A nanobody against an Alphabaculovirus endonuclease

An aspartate on a helix of the Alphabaculovirus endonuclease was the most distinctive residue of this site, approached by every CDR loop of the starting nanobody. Around it lay leucines and basic side chains, with a strand and another helix completing the surface. All structures and effects described here came from computation, and none was measured experimentally.

Target sequence: MRHQSLYALYIIKTASRQYYTGISKNISQRFRQHQSGRGAKFLRSKTDLQLVYCSQNILCLGCALRVERRLKKRPISFKLKLIDRLINLEQLISFDCERNLCRK

Starting nanobody: QVQLVESGGGLVQAGGSLRLSCAASGSNFSAYNMGWYRQAPGKQREVVATSDSEGIPLYADSVKGRFTISRDNDKNTVDLQMNNLKPEDTADYYCRARYFGTSIDPLIYWGQGTQVTVSS

Co-folded model of the target and the binder:
């Protein structure tokens, strides 16, 4: 299974210490889109974006959307622990992939 | 380019204290996410504590309340005060600097490590 067919979770930090959560099959391309103002509405007015977390491309779309929603609801302190690897992405995933499309 | 030198390791009795220090050379120290990691024999390296560029500390659950990370951007140092040491704290302790720029990959630098041995 190719890594580009699966999604990675990522977190972007803004200069004002805001944290944006997203998913993408191609983080490098998506990050450049955000940096150029062609990405998410929340990030379009922000400069000096920093990619502070990037998982491996292991999630199918369904699981990626579920993880993205769960992480977006967490306080910043939880995101900081993920960024600093005090917790792992697998600790956020409390479900089996029902279609066996995720890697691992 | 950053070079990191750890110091302060040694042998200590259980219940004792040690203070580790990491001296960083190079410019832009204040922009780095600094951290202390450890690796016991036969185990994987694990994060102990971090201090981000704003000085916000984070701790592994196993050391909360016993260890304190602090940084001094004027002296380019990051210290780890370790109190109430236990035999399970025995490990090589490593300083790490991590810089997030505008590129996809962070810059990561490691020190050579300092040994901490806690005897019962």
């Amino acid at each position: 299974m190719r890594h580009q067919s699966l999604y990675a979770l990522y977190i972007i930090k803004t200069a004002s210490r805001q944290y944006y959560t997203g998913i993408s099959k191609n983080i490098s391309q998506r990050f450049r889109q955000h940096q150029s103002g062609r990405g998410a509405k929340f990030l379009r007015s922000k400069t000096d974006l920093q990619l502070v977390y990037c998982s491996q491309n292991i999630l199918c779309l369904g699981c990626a959307l579920r993880v993205e929603r769960r992480l977006k609801k967490r306080p910043i302190s939880f995101k900081l622990k993920l960024i600093d690897r005090l917790i792992n992405l697998e600790q956020l995933i409390s479900f089996d992939c029902e279609r066996n499309l995720c890697r691992k | 380019q950053v070079q990191l030198v750890e110091s302060g390791g040694g042998l200590v009795q259980a219940g004792g204290s040690l203070r580790l220090s990491c001296a960083a050379s190079g410019s832009n120290f204040s922009a780095y996410n600094m951290g202390w990691y450890r690796q016991a024999p036969g185990k994987q390296r694990e994060v102990v504590a971090t201090s981000d560029s704003e000085g916000i500390p984070l701790y592994a659950d196993s050391v909360k309340g016993r260890f304190t990370i602090s940084r001094d951007n004027d002296k380019n140092t990051v210290d780890l005060q370790m109190n109430n040491l236990k035999p399970e704290d025995t490990a090589d302790y490593y300083c790490r600097a991590r810089y997030f720029g505008t590129s996809i990959d962070p810059l990561i630098y490691w020190g050579q490590g300092t040994q901490v041995t806690v005897s019962s």

Residues were numbered sequentially along each chain, without an antibody numbering scheme. The aspartate, target D84, began with hydrogen bonds to binder N33 and T50 and a salt bridge to binder R98. Each variant was made by editing the current lead, the best binder up to that point.

The first variant combined E54K in CDR2 with I104Y in CDR3. E54 had formed a salt bridge with target K13 and rested against R17, while I104 had packed against target S28, F31 and L51. The prediction was a far worse binder, with no dependable placement on the target. Charge repulsion at position 54 or crowding at 104 could have been responsible.

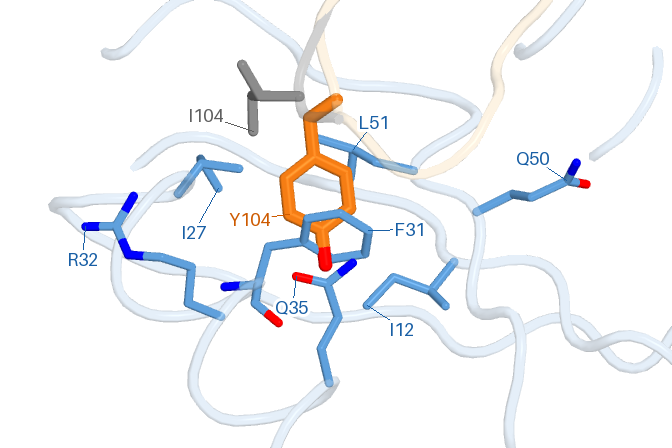
I104Y overlaid on the earlier pose near target F31, Q35 and L51, with the old side chain gray, the new one orange and target residues blue. These views use one predicted model apiece and draw its polar contacts as dashes; only those that persist from model to model count as bonds in the text.

L58I changed a CDR2 leucine that lay against target L80, K81, D84 and L86. Weaker binding was computed for this edit. The nanobody adopted a different pose, with I58 against target Y19 and I76. Isoleucine branches closer to the backbone than leucine and probably fitted the original patch less well.

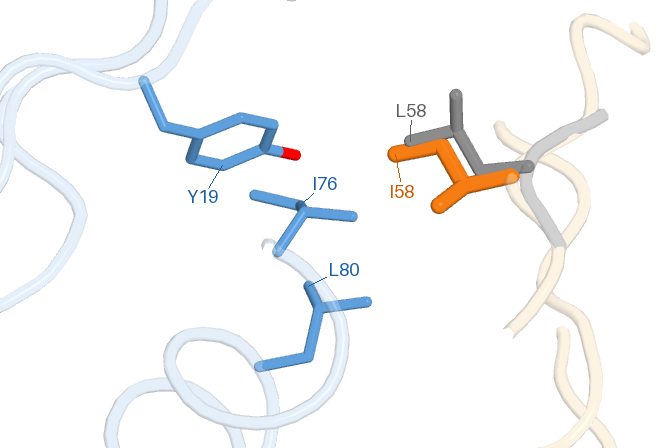
L58I with target Y19, I76 and L80, the old binder overlaid on the new pose.

I56N replaced a CDR2 residue that had no consistent contact with the target. In this binder, the edit sharply reduced predicted binding, and no reliable pose emerged. The contacts did not explain this, though a hydrophobic side chain here may have supported the loop.

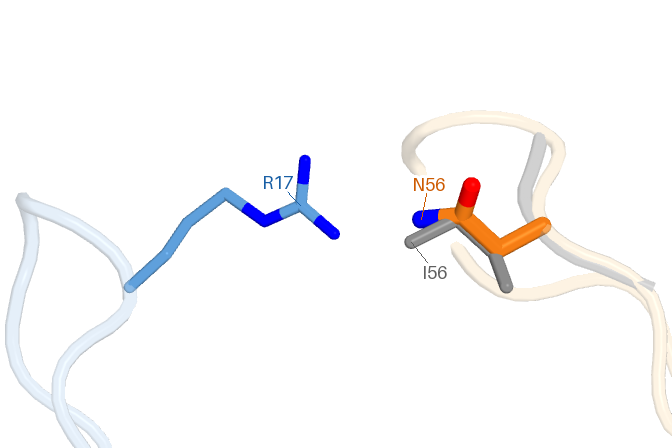
I56N near target R17, overlaid on the earlier pose.

D52N neutralized a CDR2 aspartate that likewise had no lasting target contact. With it in place, the binder was predicted to outperform the current lead, and it took over that role. N52 only grazed target L80, but binder I56 now packed against that leucine. Removing the charge may have let the loop settle closer to a hydrophobic surface.

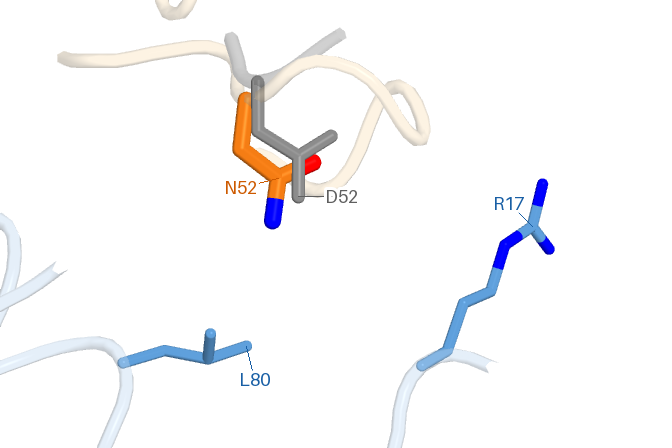
D52N with target R17 and L80.

F100L and I104W were made together in CDR3. F100 had made a backbone hydrogen bond to target Q50 and packed against Q50 and V52, while I104 had met target S28, F31 and L51. The variant lost much of its predicted affinity and could not be placed with confidence. Leucine may have covered too little of the strand, or tryptophan may have been too bulky beside the helix.

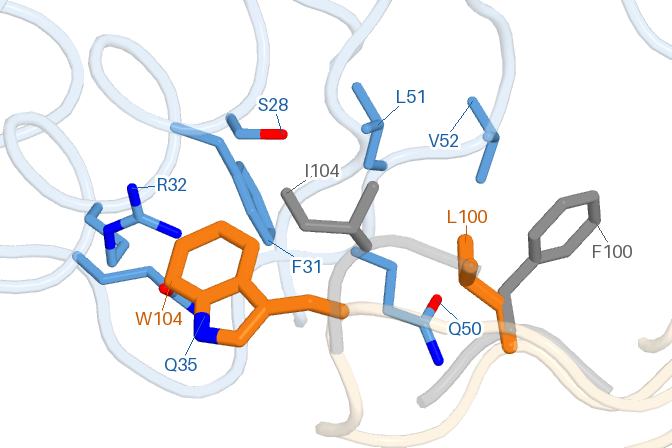
F100L and I104W overlaid on the earlier pose near target S28, F31, Q50, L51 and V52.

E54S and F100R came next. E54 by then had salt bridges to target K13 and R17, and F100 lay on target Q50 and V52. When the pair was modeled, the complex was greatly destabilized and had no well-defined arrangement. Either edit was a plausible cause, since serine cannot form salt bridges and arginine brings charge to a partly hydrophobic patch.

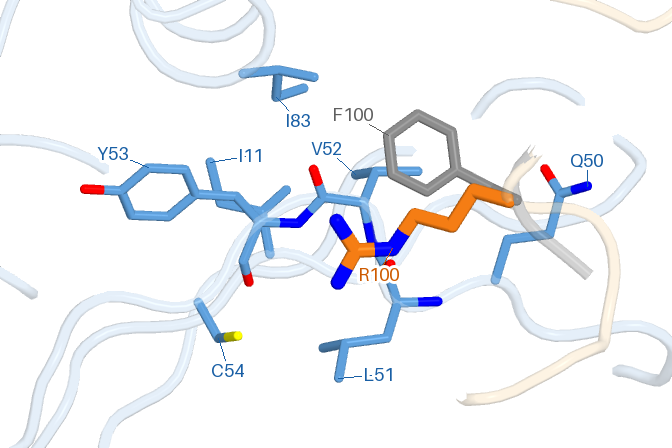
F100R overlaid on the earlier pose near target Q50, L51, V52 and I83.

E54D shortened the acid that paired with target K13 and R17, and the accompanying T102P changed a CDR3 residue with a backbone hydrogen bond to target Q35. The prediction was a better binder, and both edits joined D52N in the current lead. D54 and P102 kept the same contacts, leaving the gain unexplained. A shorter acid or a stiffer loop might have reduced the flexibility lost on binding, but neither edit was tested alone.

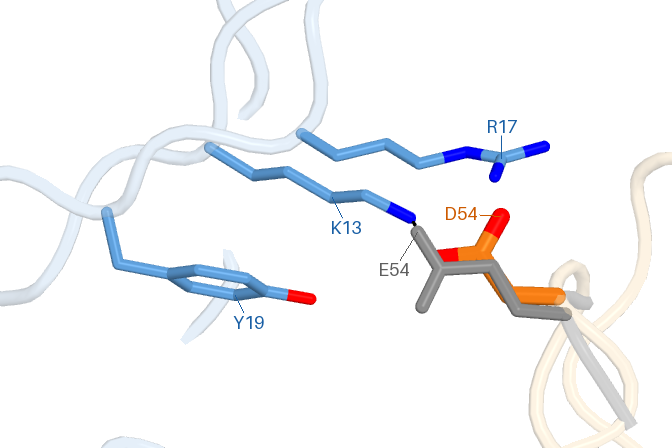
E54D with target K13, R17 and Y19.

Y59R in CDR2 was paired with G101D in CDR3. Y59 had only brushed target L86, as G101 had target L49 and Q50. Much weaker binding was computed, with no trustworthy pose. Such light contacts offered little explanation, although the loop may have needed glycine's small size or backbone freedom.

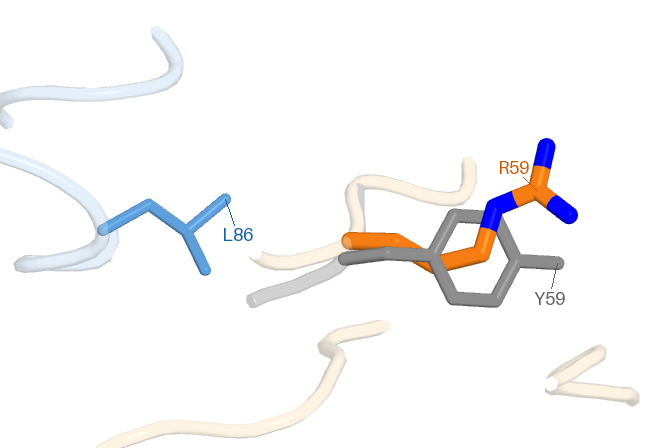
Y59R with target L86.

L58E put an acid in place of the leucine seated among target L80, K81, D84 and L86. The edit greatly reduced predicted binding. E58 still reached L80, K81 and L86 but no longer D84, the pose shifted, and binder F100 lost its packing against target L51. Repulsion from D84 and the cost of burying a charge among leucines were likely reasons.

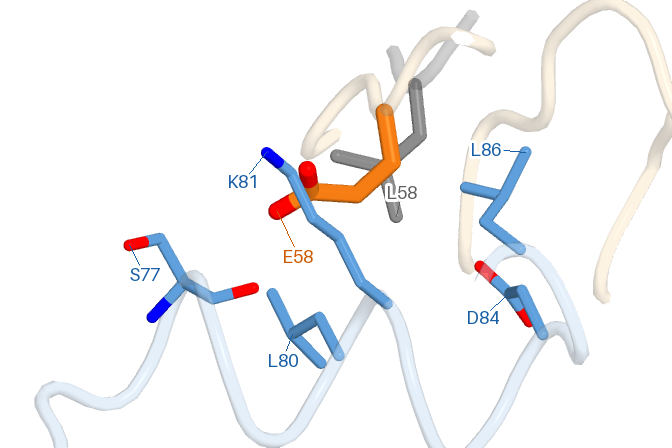
L58E with target L80, K81, D84 and L86.

S103E altered a CDR3 serine in glancing contact with target F31. With this edit in place, the modeled binder roughly matched the current lead, which was retained. The glutamate touched F31 just as lightly, suggesting that it remained mostly in solvent.

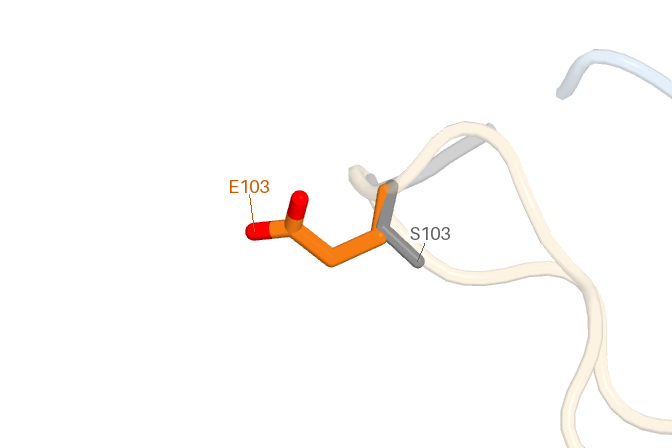
S103E, with no target residue close enough to draw.

Y59F removed the hydroxyl from the tyrosine that skimmed target L86. The variant kept about the same predicted affinity and was not carried forward. F59 made the same marginal contact, so the hydroxyl appeared to contribute little.

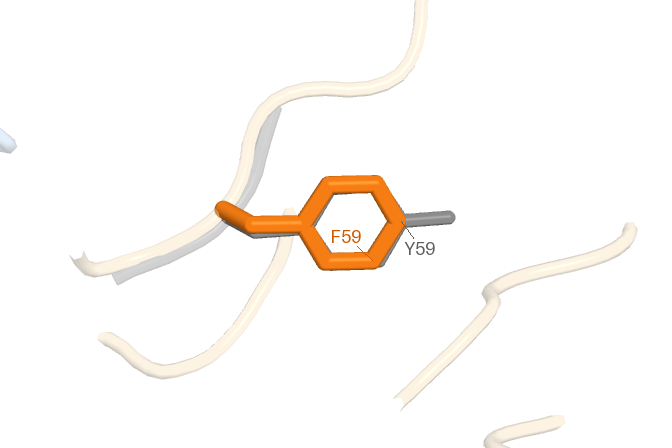
Y59F, with no target residue near enough to show.

S53Y and I56Y introduced aromatic rings into CDR2, where S53 had hydrogen-bonded to target K13 and I56 had leaned on target L80. When they were modeled, the complex was severely destabilized, and its geometry became uncertain. The loop may have lacked room for one or both rings, and the serine's hydrogen bond may also have been missed.

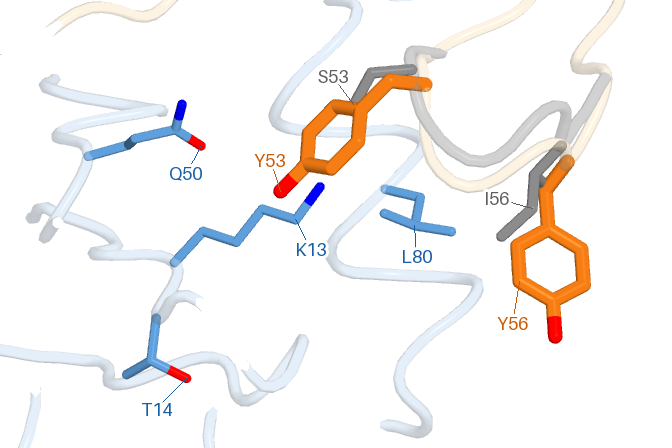
S53Y and I56Y overlaid on the earlier pose near target K13, T14, Q50 and L80.

F100L was then made alone. In the current lead, F100 covered target Q50, L51 and V52 and kept its backbone hydrogen bond to Q50. The prediction was a far worse binder. Leucine preserved that bond but packed only against V52, which suggested that the broad ring mattered for covering the strand.

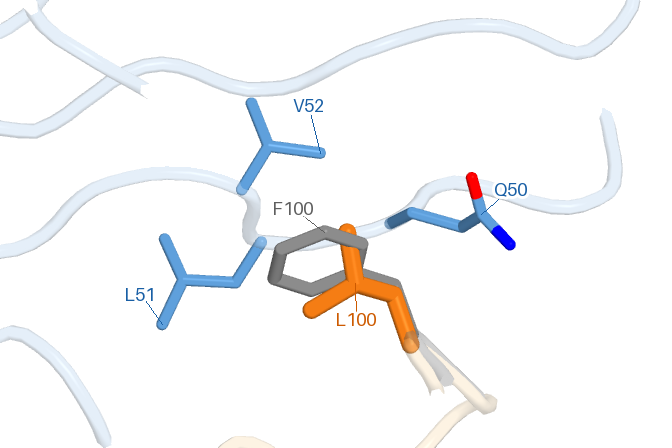
F100L with target Q50, L51 and V52.

R98L replaced the CDR3 arginine that formed a salt bridge with target D84 and a hydrogen bond to the backbone of I83. Far weaker binding was computed. L98 found no steady partner on the target. A close approach of like charges, binder K64 and target K81, also disappeared, but any relief apparently fell well short of replacing the arginine's bonds.

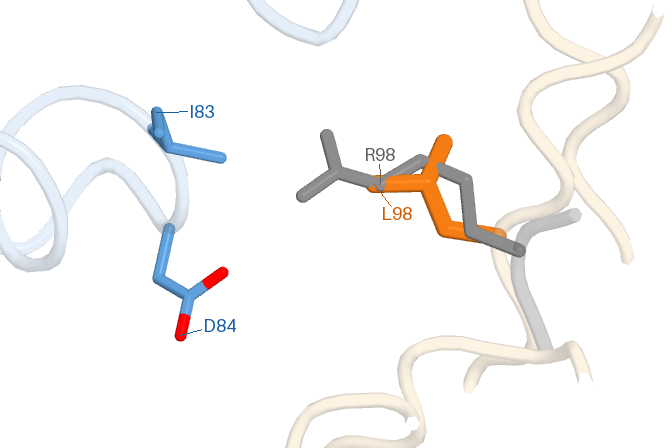
R98L with target I83 and D84.

F100Y and G101S changed the ring lying on target Q50, L51 and V52 and the glycine just reaching target L49 and Q50. Together they strongly reduced predicted binding. Y100 kept the Q50 and V52 contacts and added a hydrogen bond to the V52 backbone, but lost L51, while S101 had no persistent contact. An earlier lead had also lacked that L51 contact, so its loss was probably not the whole reason. Accommodating the hydroxyl or giving up glycine could each have been costly.

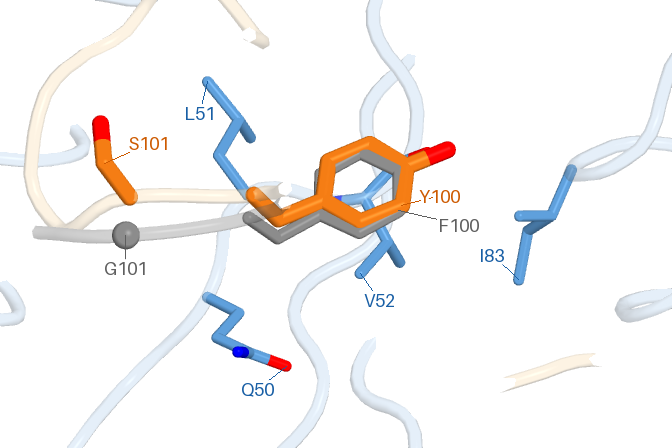
F100Y and G101S with target Q50, L51, V52 and I83.

D54Y and S103K replaced the acid bridging target K13 and R17 and the serine at the edge of target F31. With these in place, the binder was predicted to fall far below the current lead, and no convincing pose was found. Loss of the salt bridges seemed the likelier cause, since position 103 had tolerated glutamate, though lysine there was never tested alone.

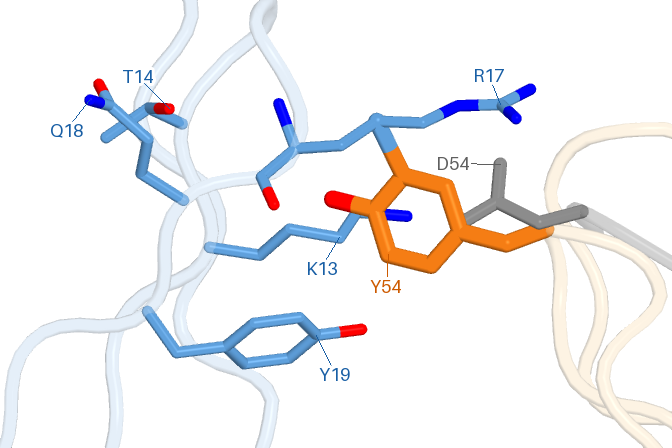
D54Y with target K13, R17 and Y19.

The best design overall carried D52N, E54D and T102P. It was predicted to bind far better than the starting nanobody, and its interface was modeled with confidence.

Final sequence: QVQLVESGGGLVQAGGSLRLSCAASGSNFSAYNMGWYRQAPGKQREVVATSNSDGIPLYADSVKGRFTISRDNDKNTVDLQMNNLKPEDTADYYCRARYFGPSIDPLIYWGQGTQVTVSS

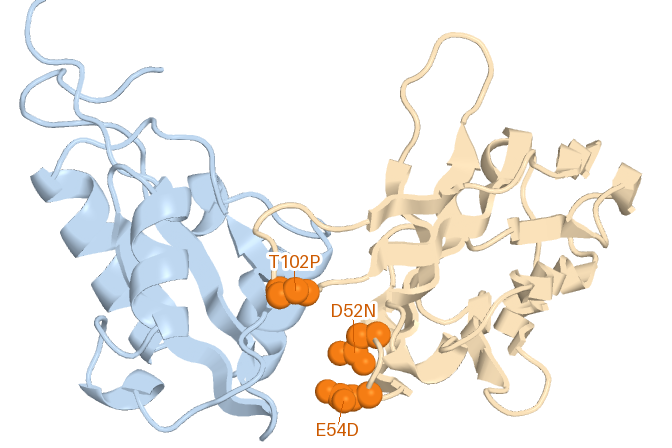
The whole final complex, with the target pale blue, the binder pale orange and the side chains from D52N, E54D and T102P as orange spheres.

The predictions favored a binder that met the target's charges at D84, K13 and R17. That meant arginine at binder position 98, joined by a hydrogen bond from T50 to target D84, and an acid at 54 facing the two basic residues, with binder S53 bonding to K13. Every variant lacking that acid fared far worse, although each carried a second edit. The hydrophobic contacts favored particular shapes: leucine at 58 against target L80 and L86, and phenylalanine at 100 across target Q50 to V52. Neutral asparagine was preferred to aspartate at 52, isoleucine to asparagine at 56, and D54 with P102 as a pair.

The predictions argued against isoleucine or an acid at 58, leucine at 98 or 100, and a small polar residue at 56. On the weaker evidence of paired edits, they also discouraged large aromatics at 53, 56 and 104, where I104 met target F31 and L51, and any replacement of binder G101. At the margins, glutamate at 103 and phenylalanine at 59 were tolerated but offered no predicted gain.